A minibinder for an imm11 family protein from Halomonas coralii

A tryptophan on one of the target's helices is the landmark of this site, which also takes in aromatic side chains, acidic groups and basic loop residues. The target is an imm11 family protein from Halomonas coralii, possibly a single domain of it, and the binder has 91 residues. All structures and binding effects here are computed predictions, not measurements.

Target sequence: MTYYTVDATVWATNIFTNSDLIYAFFADNYLEDEDAAWDAMKRANRGEPLPVERFPREMYVMSQYNKYKKLPHIFKAGGFWVVSQRFAEVLRRFELGKTALYPVRLFQHDRTTPFDGEYFCLAFGETQDTFVPEESPRIRKVPFRKTDIWEPKHTDNDYGLAFEKTVLQGVDLWMDKKMEDVFFLSDRLYQDLNAEKLAKPLAPYRCRVVSNRH

Starting binder: MKRLDVPADDRLEILSMERDGDRVSAEIRLYNPEGEEIEDLSLYVKLSNPFMANGRLRMVASAQSKSGEPFELILFDEQIEQLLARAEEAR

In silico complex, binder last:
């Protein structure tokens, strides 16, 4: 099988850029039990479309000793992606397919003092199968999975992931069934986020789009 | 994949760890409350996917014993703190 690069750009994200906030906010007891909470988070992180009831409506600062005054426009909190109203407004101008923006209220540790502004869980709902592992030098295989699943390496990633040309059809924000710990942006969405100074928290990098000749 | 909880009274010892960002591979040893060895496990865990249930922090690791199939292992507050502390040393 022979591949060649076409002149197109897909952007990947580095989801670990804001690690301090991953443990800063949590939802508690918003679903019927622990298994339901784990199932919802696991499915959401794979890009499975889920209804609003499977996402937290409120999240709270975990530690009484942490004070957060200003939040980034996108961050991962308690296992969920959270975006500001400004970030959400950009996303709404693009093709999201089944990806949704579900309101979430953020509170200080006291659970009653809200953060200013509006925030949304970014509920991914578009998963493709266009990743090309054999053309992607900056990946590693995830251990202990029943099928082959890959994750990107953390450094030197520019042009390190490759996708079939069919990646360029449809939605502007997606995940891939063969990959973990990454989501993808169309070039047009990236350019608008970047122009609004919203893309930096994602530490985005370029991917290759390849085509197969028979 | 089966899911197992580490009993709250069991202790966990981290025998070795490799870290790449939020991705941790570790060899651990479980002990019962009396201090007897139960089992050695290989773990793969992503520190970026914690959740809270019933007021307790949870984390799910993919785990494997020497003789067994892979399974999901639920870690709780103190086990997670051990992993985070050791992962910080490995930075």
């Amino acid at each position: 099988m022979t591949y060649y690069t076409v002149d197109a750009t897909v952007w990947a994200t580095n989801i670990f850029t804001n690690s301090d906030l991953i443990y800063a906010f949590f939802a508690d007891n918003y679903l019927e039990d622990e298994d339901a909470a784990w199932d919802a988070m696991k499915r959401a992180n794979r890009g499975e479309p889920l209804p609003v009831e499977r996402f937290p409506r409120e999240m709270y600062v975990m530690s009484q000793y942490n004070k957060y005054k200003k939040l980034p426009h996108i961050f991962k909190a308690g296992g969920f992606w959270v975006v500001s109203q400004r970030f959400a407004e950009v996303l709404r101008r693009f093709e999201l397919g089944k990806t949704a923006l579900y309101p979430v209220r953020l509170f200080q540790h006291d659970r009653t003092t809200p953060f200013d502004g509006e925030y949304f869980c970014l509920a991914f709902g578009e998963t493709q199968d266009t990743f090309v592992p054999e053309e992607s030098p900056r990946i590693r295989k995830v251990p202990f999975r029943k099928t082959d699943i890959w994750e990107p390496k953390h450094t030197d990633n520019d042009y390190g992931l490759a996708f079939e040309k069919t990646v360029l059809q449809g939605v502007d924000l997606w995940m891939d069934k063969k990959m973990e710990d990454v989501f993808f942006l169309s070039d047009r969405l990236y350019q608008d986020l970047n122009a609004e100074k919203l893309a930096k928290p994602l530490a985005p990098y370029r991917c290759r789009v390849v085509s197969n000749r028979h | 994949m089966k899911r197992l909880d580490v009993p709250a009274d069991d202790r966990l010892e981290i025998l070795s760890m490799e870290r790449d960002g939020d991705r941790v591979s570790a060899e651990i040893r479980l002990y019962n409350p009396e201090g007897e060895e139960i089992e050695d496990l290989s773990l793969y865990v992503k520190l970026s996917n914690p959740f809270m249930a019933n007021g307790r922090l949870r984390m799910v690791a993919s785990a494997q014993s020497k003789s067994g199939e892979p399974f999901e292992l639920i870690l709780f507050d103190e086990q997670i703190e051990q992993l985070l502390a050791r992962a910080e040393e490995a930075r």

The binder begins with F51 against that tryptophan, target W38. Binder P50 and M52 lie by target Y23 and F26, Y44 meets target V142, P143 and F144, and R23 and K46 face target E151 and D181. Each candidate modifies the baseline, the best design so far, and every change names a binder residue.

Candidate 1. For binding to the target, the loop changes N49T and N54Y are predicted to be harmful. Threonine gives up the hydrogen bond from N49 to target K76 and only grazes W38 and M41. Y54 finds target E32, D33 and E34, but the backbone hydrogen bonds to D28 and N29 disappear. The new contacts apparently do not repay these polar anchors.

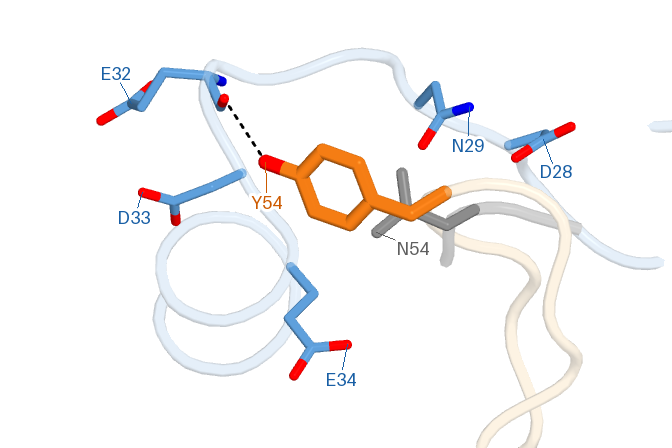
N54Y near target D28, N29, E32, D33 and E34, with the old side chain gray, the new one orange and target residues blue. Each close-up shows one of several predicted models, with close polar atoms joined by dashes; the discussion ignores those that don't recur across predictions.

Candidate 2. The strand substitutions K46R and V60Q enhance predicted affinity. R46 keeps lysine's salt bridges to target E151, E180 and D181, and Q60 rests against target W38 as valine did. Elsewhere, binder M52 gains a backbone hydrogen bond with target A27, and binder I74 reaches W38. Arginine's broad charged tip may suit the clustered carboxylates, though neither change is isolated. Both enter the baseline.

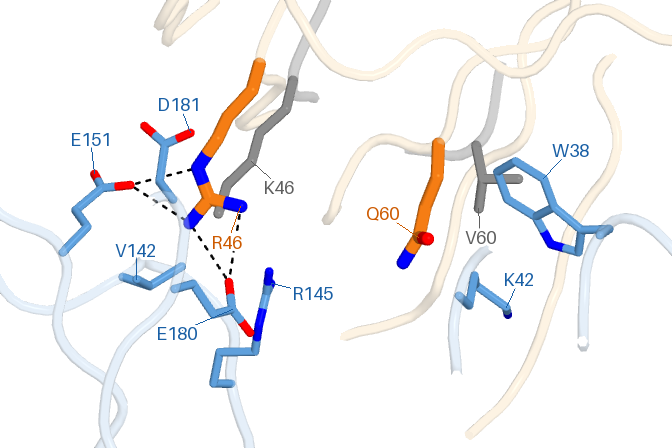
K46R and V60Q with target W38, K42, R145, E151, E180 and D181.

Candidate 3. Here's what the strand changes D5I and S62Y do in the model: they lower affinity sharply. Position 5 has no lasting target contact either way. Y62 lies against target F144 and R145 but lacks serine's hydrogen bond to R145, and binder M52 loses its hold on target Y23 and A27. The ring may fit poorly among its present neighbors, or D5I may act indirectly.

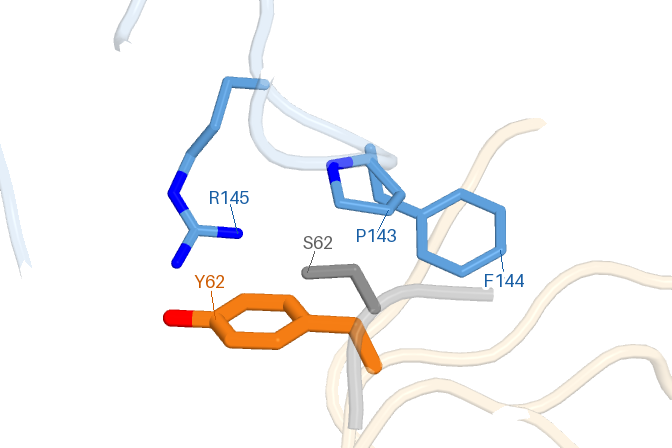
S62Y beside target P143, F144 and R145.

Candidate 4. R46K, S62Y and I74A are evaluated together, and the computed call on binding is strongly unfavorable. Lysine retains the salt bridges at 46, while Y62 again touches target R145 without a hydrogen bond. On its strand, A74 is too short to keep isoleucine's contact with target W38. Binder D22 and R23 also lose hydrogen bonds to target H154, so the cost could have several sources.

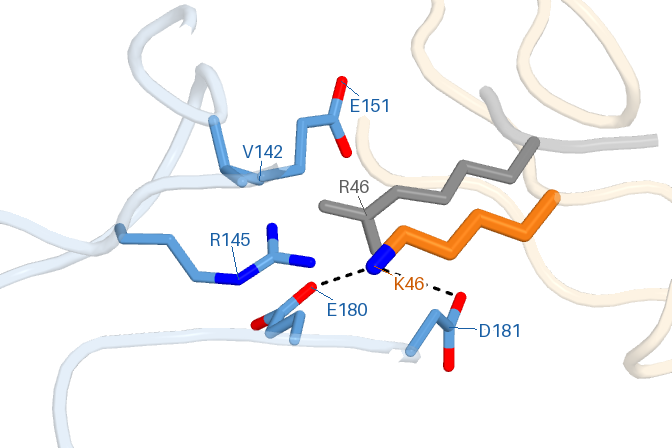
R46K among target V142, R145, E151, E180 and D181.

Candidate 5. For predicted binding, P50Q with S62Y is detrimental. The loop proline nestles against target I22 and Y23 and shares a backbone hydrogen bond with G79, whereas glutamine merely brushes M62, G78 and G79. Neighboring binder L47 and N49 lose their hydrogen bonds to the target, suggesting that proline's rigidity organizes this loop. Y62 again makes no hydrogen bond.

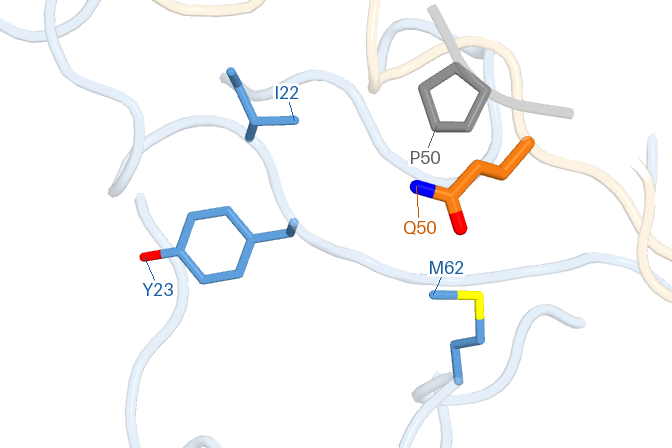
P50Q near target I22, Y23 and M62.

Candidate 6. The R46K and S62Y substitutions greatly reduce modelled affinity. This is candidate 4 with I74 intact, so the alanine is not needed for a large loss. K46 keeps its salt bridges and Y62 now does hydrogen-bond to target R145, leaving the local contacts a poor explanation. Binder D20 and D22 do lose hydrogen bonds to target H154.

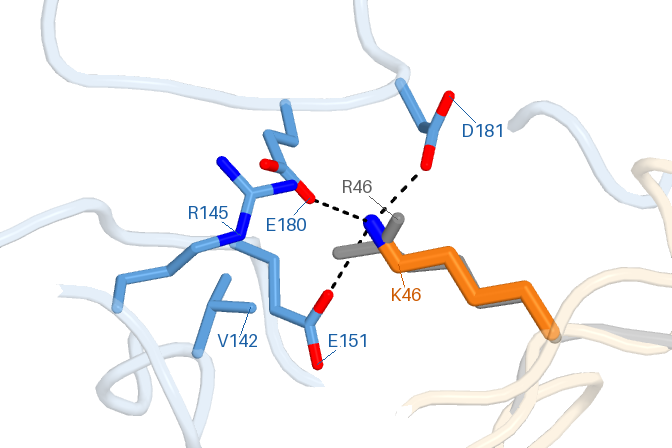
R46K facing target R145, E151, E180 and D181.

Candidate 7. Here's what the strand changes R23E and F51M are expected to do: they lower affinity steeply. R23 forms salt bridges with target E151 and D181 and hydrogen bonds with P152 and H154. Glutamate trades these for a salt bridge to target R140 and brings negative charge up to the acidic pair. M51 keeps target A37 and W38 but loses M41 and F80. Charge repulsion and thinner packing are both plausible costs.

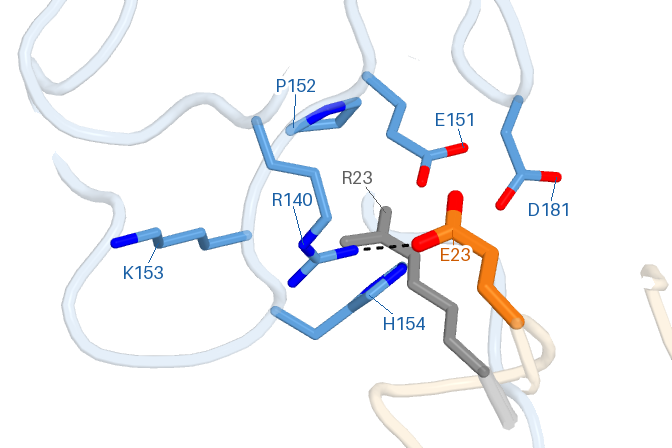
R23E with target R140, E151, P152, H154 and D181.

Candidate 8. On evaluation of R3F and F51Y, the binding prediction is strongly unfavorable. On the first strand, F3 exchanges a salt bridge to target D35 for contact with W38 and K42. Y51 retains target W38 and M41 but loses A37 and F80. Its hydroxyl may be awkward in this nonpolar pocket, although the missing salt bridge could matter too.

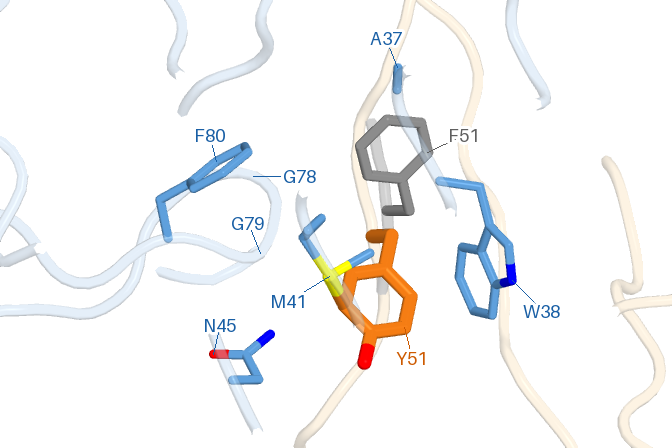
F51Y among target A37, W38, M41 and F80.

Candidate 9. For binding to the target, R46M with E69D is predicted to be very harmful. Methionine touches target F16 and D181 but cannot form arginine's salt bridges to E151, E180 and D181. Strand position 69 stays clear of the target with either acid, making the lost positive charge the likelier cause.

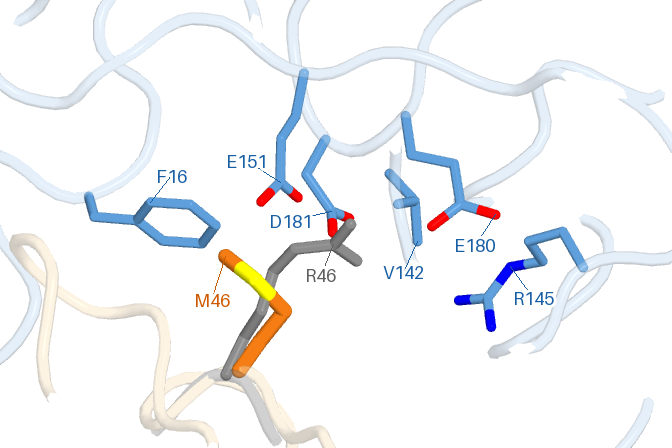
R46M near target F16, E151, E180 and D181.

Candidate 10. The L57W and I80K substitutions reduce computed affinity by a wide margin. On its strand, W57 keeps leucine's contact with target Y23 and adds M62, while helix position 80 has no steady partner before or after. Binder M52 loses its backbone bond with target A27. The bulky indole may crowd that region, or lysine may unsettle the binder's fold; the contacts do not decide.

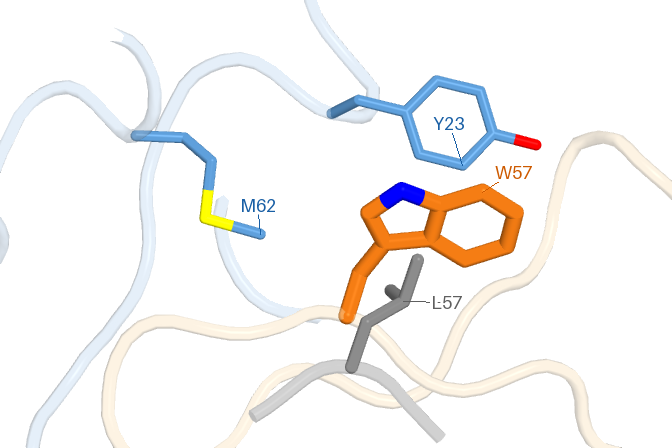
L57W beside target Y23 and M62.

Candidate 11. Here's what L47F and E72K do to predicted affinity: they lower it greatly. Loop position 47 keeps its backbone hydrogen bond to target Y23. Reversing the charge at strand position 72 removes the salt bridge to target K42, a plausible cost. Binder D20, D22 and R23 also lose hydrogen bonds to target H154.

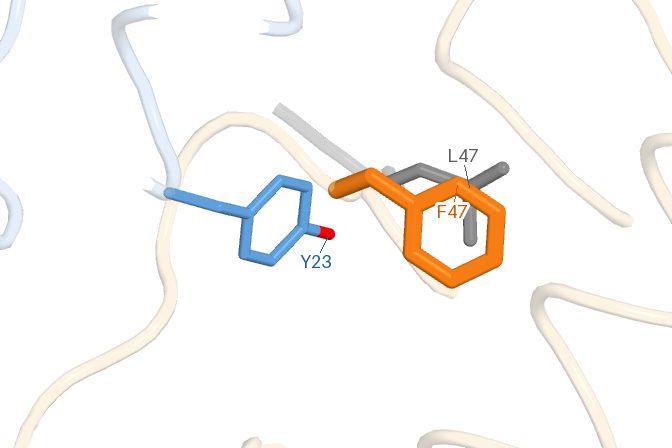
L47F next to target Y23.

Candidate 12. A53L and E72P are assessed as a pair, and the modelled effect on binding is unfavorable. Alanine at strand position 53 scarcely reaches the target, while leucine contacts N29, Y30, E34 and A37. P72 loses the salt bridge to target K42, and proline, lacking a backbone NH, often disrupts strands. That may mask any benefit from leucine.

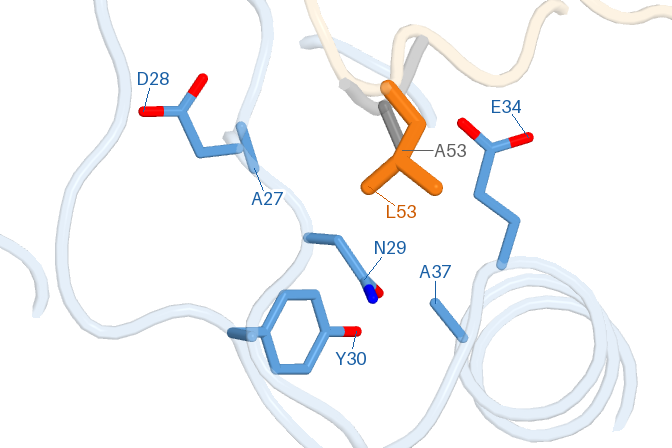
A53L with target N29, Y30, E34 and A37.

Candidate 13. For binding to the target, A53V, S62Y and P70L are predicted to be beneficial. V53 reaches target Y30, and strand residue L70 contacts both F144 and K146, where proline met only F144. Y62 now lies against target V142 and R145 and hydrogen-bonds to R145 and E180. Because earlier candidates carrying Y62 lost ground, its value seems to depend on context, perhaps on L70 covering F144. No change earns sole credit, and all three join the baseline.

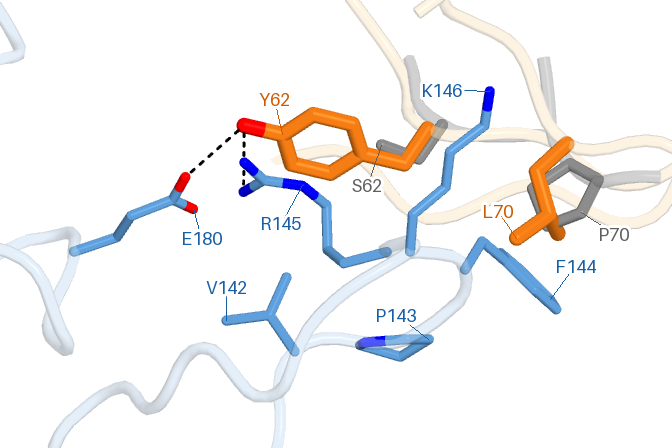
S62Y and P70L with target V142, F144, R145, K146 and E180.

Candidate 14. The strand substitutions D20V, Y44N and R46H severely reduce expected affinity. V20 touches target R140 but forfeits the salt bridge to it and the backbone bond to H154. N44 keeps target P143 and F144 while losing V142 and the hydrogen bond to E151. H46, shorter and mostly uncharged, forms no salt bridges. The combined loss of polar pairing probably explains the drop.

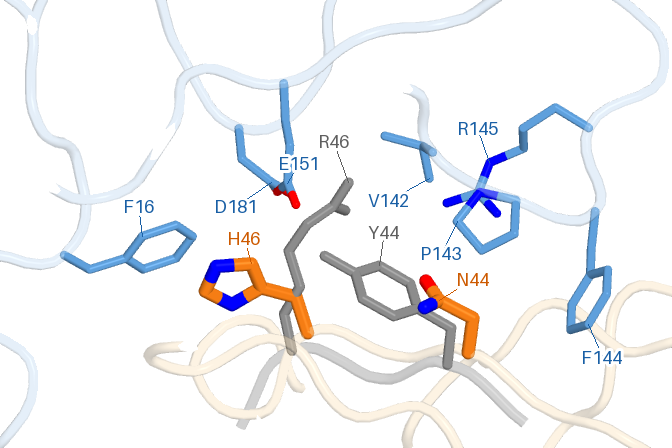
Y44N and R46H with target V142, P143, F144, E151 and D181.

Candidate 15. Here's what R23K, Y44R and R46P do in the prediction: they lower affinity drastically. K23 pairs with target E151, E180 and D181 but drops the hydrogen bonds to P152 and H154. R44 bridges to target E151, at the price of leaving V142 and approaching the like-charged R140. P46 makes no lasting contact and may distort its strand. The binder also shifts on the target, so positive charge alone seems insufficient here.

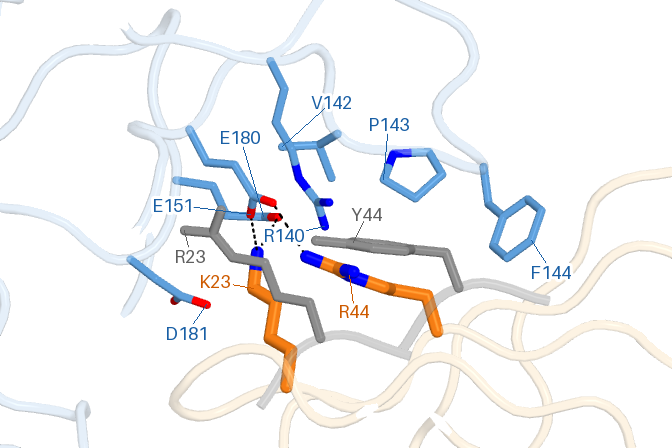
R23K and Y44R with target R140, V142, F144, E151, E180 and D181.

Candidate 16. L47M and L84R are evaluated for binding, and the computed call is roughly neutral. M47 preserves the hydrogen bond to target Y23, which comes from the backbone and needs no particular side chain. Helix residue R84 leans on Y23 as leucine did, presumably through its long aliphatic stem. Neither change is kept.

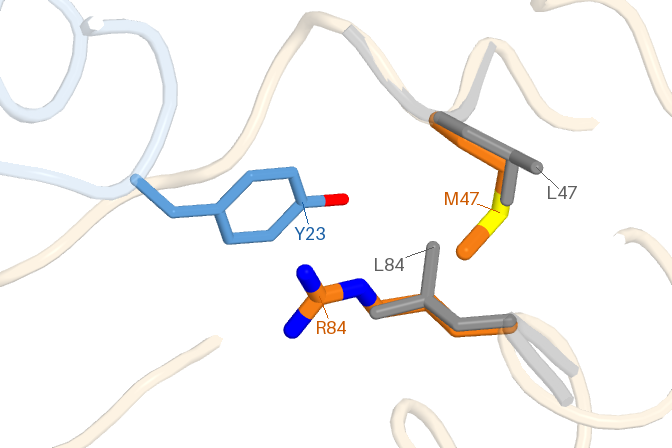
L47M and L84R around target Y23.

Candidate 17. For predicted binding, R56K with Y62N is essentially inconsequential. On its strand, K56 gains a salt bridge to target E34, where arginine had no steady contact. N62 loses target V142 and E180 but keeps the hydrogen bond to R145, touches F144 and bonds to the P143 backbone. Gains and losses may cancel, and the baseline stands.

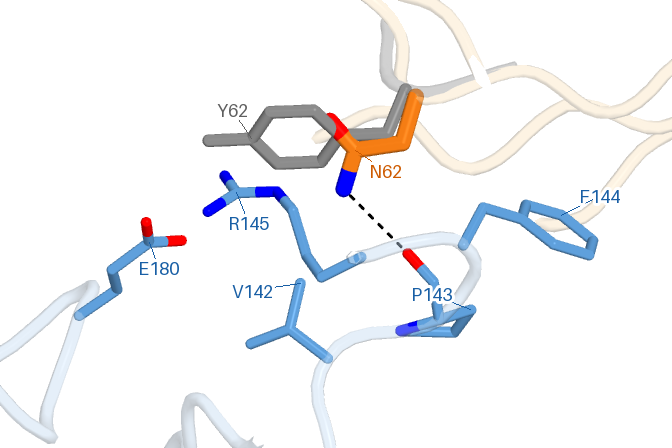
Y62N beside target V142, P143, F144, R145 and E180.

The best design is candidate 13, carrying K46R, A53V, V60Q, S62Y and P70L. It is predicted to bind far better than the starting binder, with a confidently modelled interface.

Final binder: MKRLDVPADDRLEILSMERDGDRVSAEIRLYNPEGEEIEDLSLYVRLSNPFMVNGRLRMQAYAQSKSGELFELILFDEQIEQLLARAEEAR

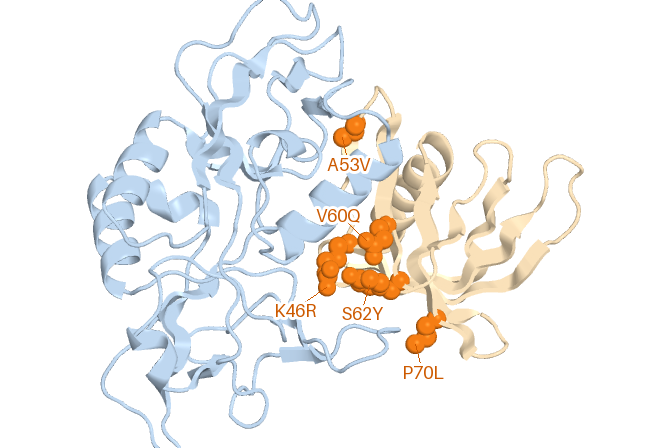
The final complex, with the target pale blue, the binder pale orange and side chains that differ from the start as orange spheres.

Since every candidate combines changes, preferences at single positions remain inferences. The predictions favor arginines at binder 23 and 46 against the target's acidic cluster of E151, E180 and D181, with Y44 spanning V142 to F144 and hydrogen-bonding to E151. They favor phenylalanine at 51 in the pocket of target A37, W38, M41 and F80, and proline at 50 against I22 and Y23. Around these, the best model pairs binder R3 with target D35, D20 with R140 and E72 with K42.

Moderate nonpolar side chains, V53 and L70, extend the interface to target Y30 and K146, while Q60 and I74 contact W38. With those in place, binder position 62 appears to accept tyrosine or asparagine bonded to target R145, and positions 47 and 84 show some latitude. The predictions argue against neutralizing or reversing the charges facing the acidic cluster, replacing P50 or F51, giving up the acid at 72, and putting proline at strand positions 46 or 72.